# Nanobody variants against an actinomycete NUDIX hydrolase

The target was a NUDIX hydrolase from Actinomycetes, possibly a single domain of the full protein.

Target sequence: MSIVDDLQLEGAPEKEFNPGVAGRLPRKRIAAGALIRNRGGEILFVVPNYKPGLDIPGGIAEEGEQPKAACIREVAEETGLALPVGDLLVVDWVPRHGVWGDAVMFIFDGGEIGTIPGSGNIDPELDGLVMLSLADASYQLRPSMVRRLSVAIDAAETGRTIYAEFGRPV

Starting nanobody (VHH, 116 residues): EVQLVESGGGLVQPGRSLTLSCAASGFTLSDMGVGWYRQAPGKQRELVAAIVEGLLLYADSVKGRFTISRDNAKNSIYLQMNSLRPEDTALYYCAAIHKRTFLSYWGQGTQVTVSS

The site comprised a target helix bearing Lys68, Ile72 and Arg73, together with neighboring loops. The loop from Gly80 to Gly86 offered both nonpolar side chains and backbone groups available for hydrogen bonding. In the starting model, the binder's CDR2 lay across the helix and this loop, while CDR3 reached target Leu83, Pro84, Gly110 and Gly111. In the binder's framework, Tyr37 hydrogen-bonded to the backbone of target Gly80 and Ala82, and residues 44 to 47 met the target loop from Ser119 to Asn121.

All structures were computed, and every effect on binding was a call based on the modelled interface, with nothing measured. Residues were numbered sequentially along each chain, without an antibody scheme. Each candidate was built on and compared with the reference, meaning the best design up to that point.

## 1. Val52→Phe and Ile97→Met

According to the prediction, Val52→Phe with Ile97→Met made the binder much worse at holding the target. Val52 in CDR2 had rested against target Ile72, Ala82 and Pro84, and Ile97 in CDR3 against target Leu83 and Pro84. The candidate could not be placed on the target with confidence. A phenyl ring may have been too large for the valine's space, but this pair could not separate the two mutations.

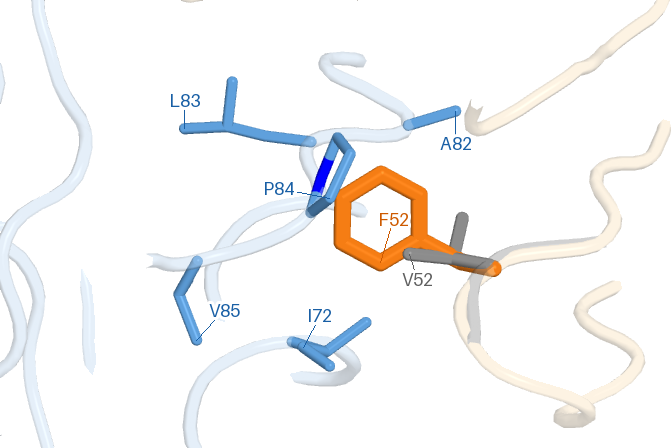
Val52→Phe overlaid on the earlier pose near target Ile72, Ala82 and Pro84, with the old side chain gray, the new one orange and target residues blue. These views use one predicted model apiece and draw its polar contacts as dashes; only those that persist from model to model count as bonds in the text.

## 2. Thr28→Ala and Ser30→Lys

Carrying Thr28→Ala and Ser30→Lys, the nanobody was predicted to bind about as well as the reference. Neither CDR1 position kept a steady contact with the target before or after, which probably explained why losing hydroxyls and adding a charge mattered so little. The starting design remained the reference.

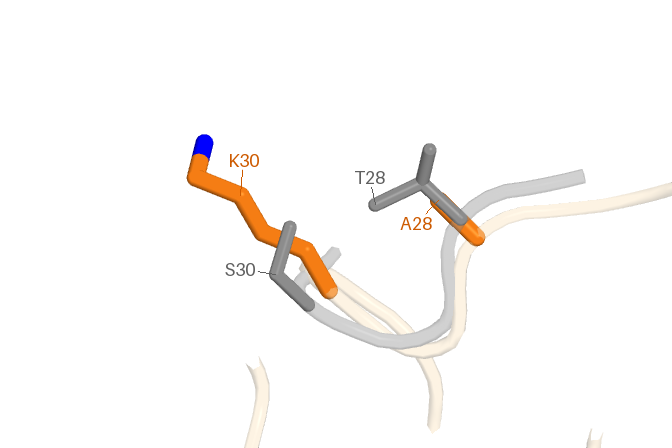
Thr28→Ala and Ser30→Lys, with no target residue near enough to draw.

## 3. Glu53→Gln and Thr101→Ser

The candidate with Glu53→Gln and Thr101→Ser was computationally classified as strongly affinity-enhancing and became the reference. In CDR2, Gln53 gave up the glutamate's salt bridge to target Lys68, but still lay against target Ile72 and Pro84 and hydrogen-bonded to the Val85 backbone. In CDR3, Ser101 grazed target Glu112, where threonine had made no lasting contact. Binder Phe102 shifted from target Leu83 and Gly110 to Glu112, and binder Ile97 lost touch with Leu83.

A neutral amide is cheaper to bury beside nonpolar residues than a carboxylate, which may have outweighed the salt bridge. This comparison alone could not credit either mutation.

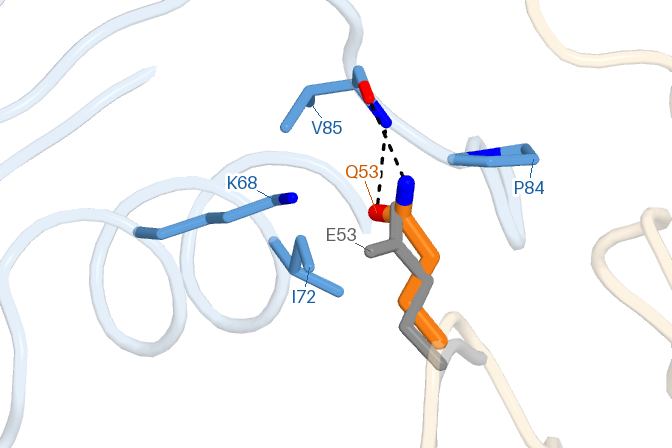
Glu53→Gln beside target Lys68, Ile72, Pro84 and Val85.

## 4. Gly33→Leu

Gly33→Leu greatly weakened predicted binding. This CDR1 glycine had lightly brushed target Ala82 and Pro84, and the leucine variant yielded no reliable complex. The absence of a side chain here probably left room for the target loop to approach.

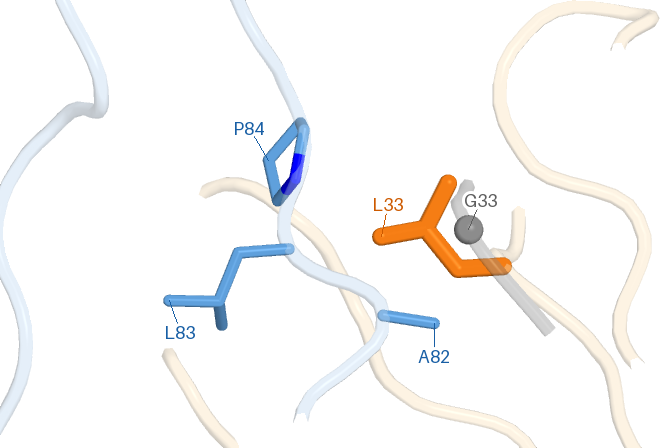
Gly33→Leu beside target Ala82, Leu83 and Pro84.

## 5. Gln53→Gly

In the prediction, Gln53→Gly left the binder far less able to hold the target. Glycine removed the side chain that had fitted against target Ile72 and Pro84 beside the Val85 backbone, and no trustworthy binding arrangement emerged. Being uncharged was apparently not enough at this position, and glycine may also have loosened CDR2.

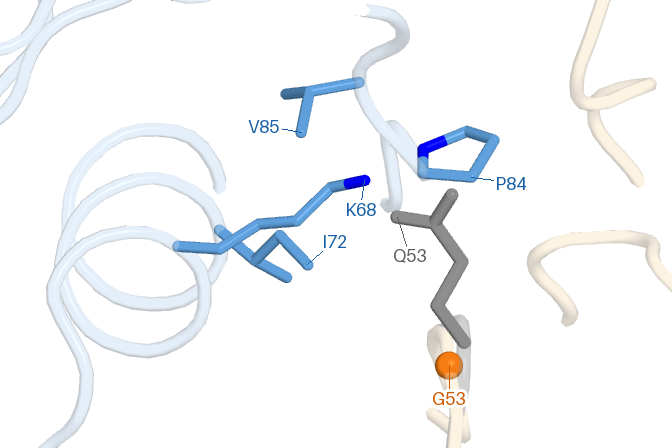
Gln53→Gly beside target Lys68, Ile72, Pro84 and Val85.

## 6. Leu55→Phe

With Leu55→Phe, the nanobody was expected to be a stronger binder than the reference, and the mutation was carried forward. In the reference, this CDR2 leucine had touched target Ala69, Ile72 and Arg73. Phenylalanine kept Ala69 and Ile72, left Arg73, and reached target Gln66 and Lys68. Its broad ring plausibly covered this end of the helix better, including the aliphatic stem of the lysine. Binder Glu46 meanwhile lost its contact with target Asn121.

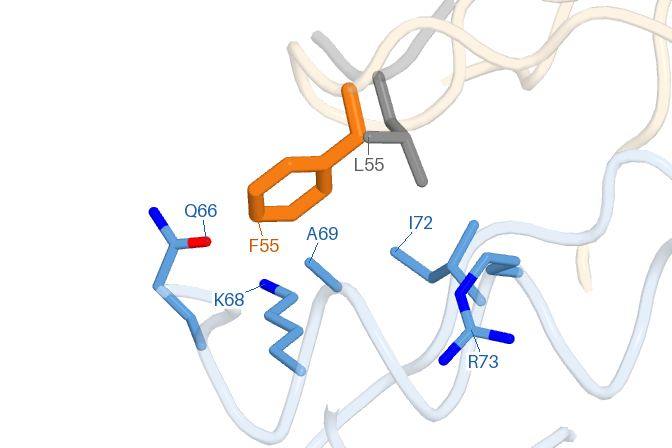
Leu55→Phe among target Gln66, Lys68, Ala69, Ile72 and Arg73.

## 7. Leu29→Val

The computed classification for Leu29→Val was affinity-neutral. Neither side chain at this CDR1 position engaged the target consistently, and the loop apparently tolerated the smaller hydrophobic residue. The mutation was not kept.

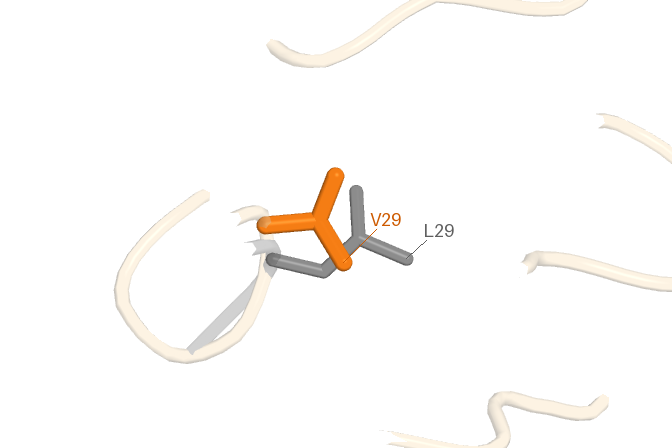
Leu29→Val, with no target residue close enough to appear.

## 8. Ser101→His

Ser101→His left modelled binding essentially unchanged. In the current reference, binder Ser101 made a backbone-to-backbone hydrogen bond with target Glu112, leaned on Ile113 and bonded to the backbone of Gly114. Histidine preserved all but the Gly114 bond. Main-chain pairing depends little on side-chain identity, which could explain the tolerance. Serine stayed.

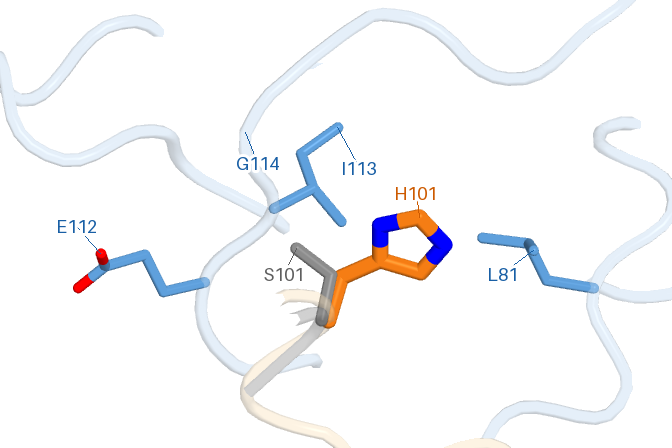
Ser101→His near target Leu81, Glu112, Ile113 and Gly114.

## 9. Lys99→Arg

According to the prediction, Lys99→Arg made the binder better at holding the target, and this candidate became the reference. The CDR3 lysine had by then been making only a backbone-to-backbone hydrogen bond with target Glu112. Arginine retained it, settled against target Pro84, Val85, Gly86, Gly110 and Gly111, and hydrogen-bonded to the Val85 backbone.

Since both residues are positive, the gain probably came from shape and bonding geometry. A flat guanidinium group can lie along glycine-rich loops and donate hydrogen bonds to exposed carbonyls.

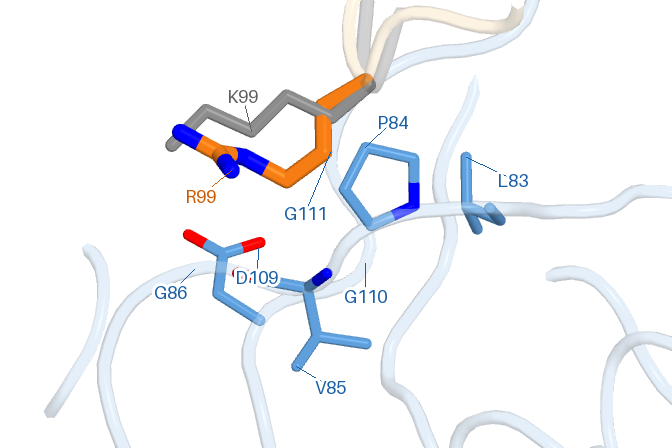
Lys99→Arg beside target Pro84, Val85, Gly86, Gly110 and Gly111.

## 10. Gln53→Glu

Carrying Gln53→Glu, the nanobody was predicted to be a weaker binder than the reference. Glutamate restored the salt bridge to target Lys68 and kept the contacts with Ile72, Pro84 and the Val85 backbone, but binder Arg99 lost its own hydrogen bond to that backbone.

This reversal isolated position 53 and supported a role for glutamine in the gain of candidate 3. The salt bridge apparently did not repay the cost of holding a charge against a largely nonpolar patch.

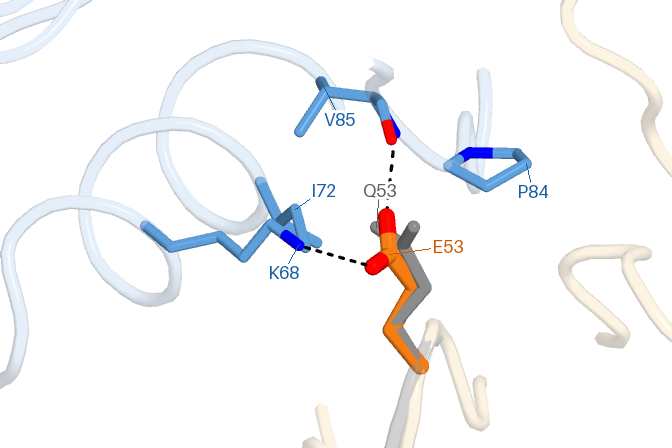
Gln53→Glu beside target Lys68, Ile72, Pro84 and Val85.

## 11. Val52→Phe

Val52→Phe on its own was computationally classified as strongly affinity-reducing. Valine had nestled among target Ile72, Ala82 and Pro84, whereas phenylalanine again gave no dependable complex. The ring probably overfilled the space between helix and loop. This mutation could therefore have accounted for the result of candidate 1, though the effect of Ile97→Met remained unknown.

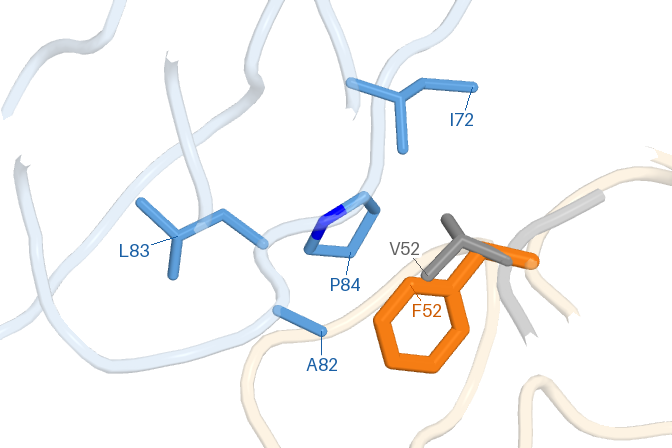
Val52→Phe beside target Ile72, Ala82, Leu83 and Pro84.

## 12. His98→Thr

His98→Thr weakened predicted binding. The CDR3 histidine had only skimmed target Leu83, and threonine made similarly faint contact with Leu83 and Pro84. These direct contacts did not explain the drop, but both neighbors changed: binder Ile97 came away from target Leu83, and binder Arg99 lost its bond to the target Val85 backbone. Histidine may have helped to hold CDR3 in shape, and it was retained.

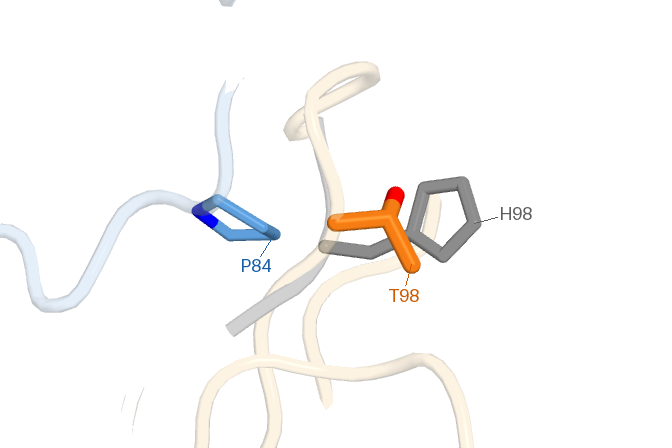
His98→Thr near target Pro84.

## 13. Leu57→Phe

By the prediction, Leu57→Phe made the binder no better or worse at holding the target. The CDR2 leucine had lain against target Arg73, while phenylalanine sat farther along, on Ala76 and Glu77. Binder Gln53 also picked up contacts with target Lys68 and Val85. One patch of packing seemed to have been traded for another of similar worth, and leucine stayed.

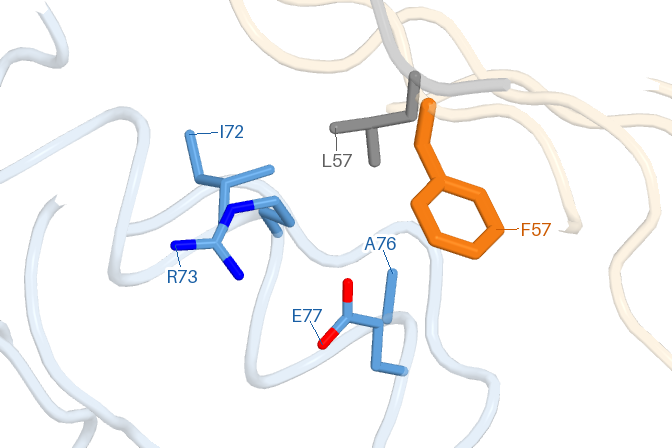
Leu57→Phe beside target Ile72, Arg73, Ala76 and Glu77.

## 14. Leu57→Asp

With Leu57→Asp, the nanobody was expected to bind far more weakly than the reference. Although aspartate might in principle have paired with target Arg73, the model found no convincing placement for the binder. Since leucine and phenylalanine both served here, the position probably needed nonpolar surface against the helix, which a short carboxylate could not supply.

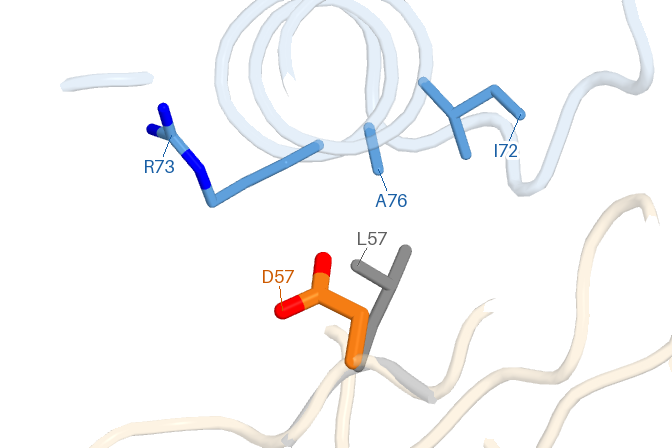
Leu57→Asp overlaid on the earlier pose near target Ile72, Arg73 and Ala76.

## 15. Asp31→Leu

Asp31→Leu was classed as affinity-neutral in the computation and was not kept. At this CDR1 position, both residues made only glancing contact with target Pro84. Binder Arg99 lost its hydrogen bond to target Val85 here too, suggesting that this loss alone did not explain the declines in candidates 10 and 12.

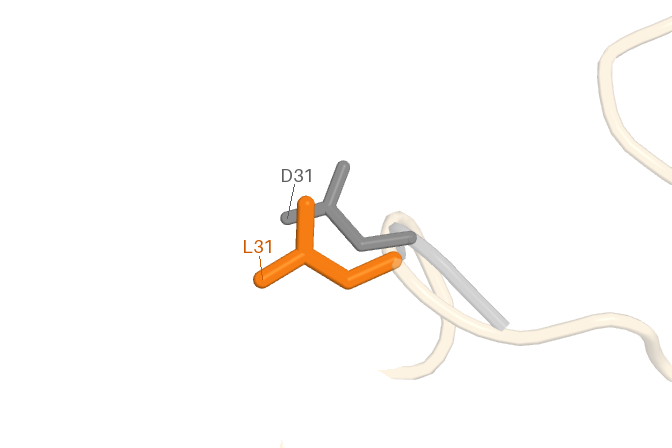
Asp31→Leu, with no target residue within drawing range.

## 16. Val52→Ser and Arg100→Val

Together, Val52→Ser and Arg100→Val sharply weakened modelled binding. Binder Val52 had sat against target Ile72, Ala82 and Pro84, while Arg100 in CDR3 had only just reached target Glu112. The candidate's position on the target could not be resolved. A small polar serine in the valine's hydrophobic niche seemed the likelier cause, but neither mutation was tested alone.

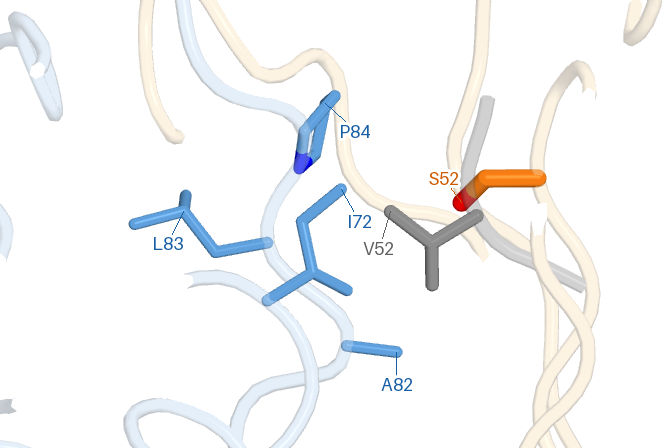
Val52→Ser overlaid on the earlier pose near target Ile72, Ala82, Leu83 and Pro84.

## The best design

Candidate 9 ranked highest, with a confidently modelled interface and predicted binding far better than that of the start. It carried Glu53→Gln, Leu55→Phe, Lys99→Arg and Thr101→Ser.

Final sequence: EVQLVESGGGLVQPGRSLTLSCAASGFTLSDMGVGWYRQAPGKQRELVAAIVQGFLLYADSVKGRFTISRDNAKNSIYLQMNSLRPEDTALYYCAAIHRRSFLSYWGQGTQVTVSS

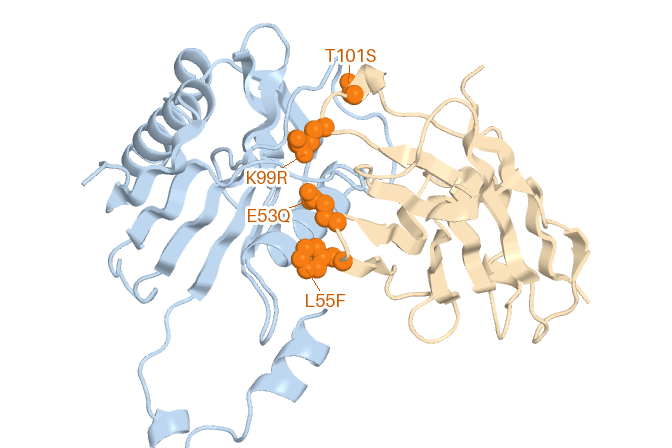
The whole final complex, with the target pale blue, the binder pale orange and side chains that differ from the start as orange spheres.

## What the predictions favored

Against the target's helix and adjoining loop, the predictions favored a closely fitted, mostly nonpolar CDR2. That meant a compact valine at 52, a neutral, hydrogen-bonding glutamine at 53, an aromatic ring at 55, and a sizeable hydrophobic residue, leucine or phenylalanine, at 57.

On the target's loops, they favored hydrogen bonds to the backbone, supported by packing. Binder Tyr37 bonded to target Gly80 and Ala82, and binder Ile97 covered Ala82 and Leu83, although neither was varied alone. Arginine was preferred to lysine at binder position 99, where it bridged the target segments around Val85 and Gly111. Position 101 paired with the backbone of target Glu112 as either serine or histidine.

The predictions disfavored bulk at binder positions 33 and 52, glycine at 53, threonine in place of His98 and, less certainly, serine at 52. They also disfavored acidic residues at 53 and 57, despite the nearby positive charges of target Lys68 and Arg73. The mutations tried at binder positions 28 to 31 made little predicted difference.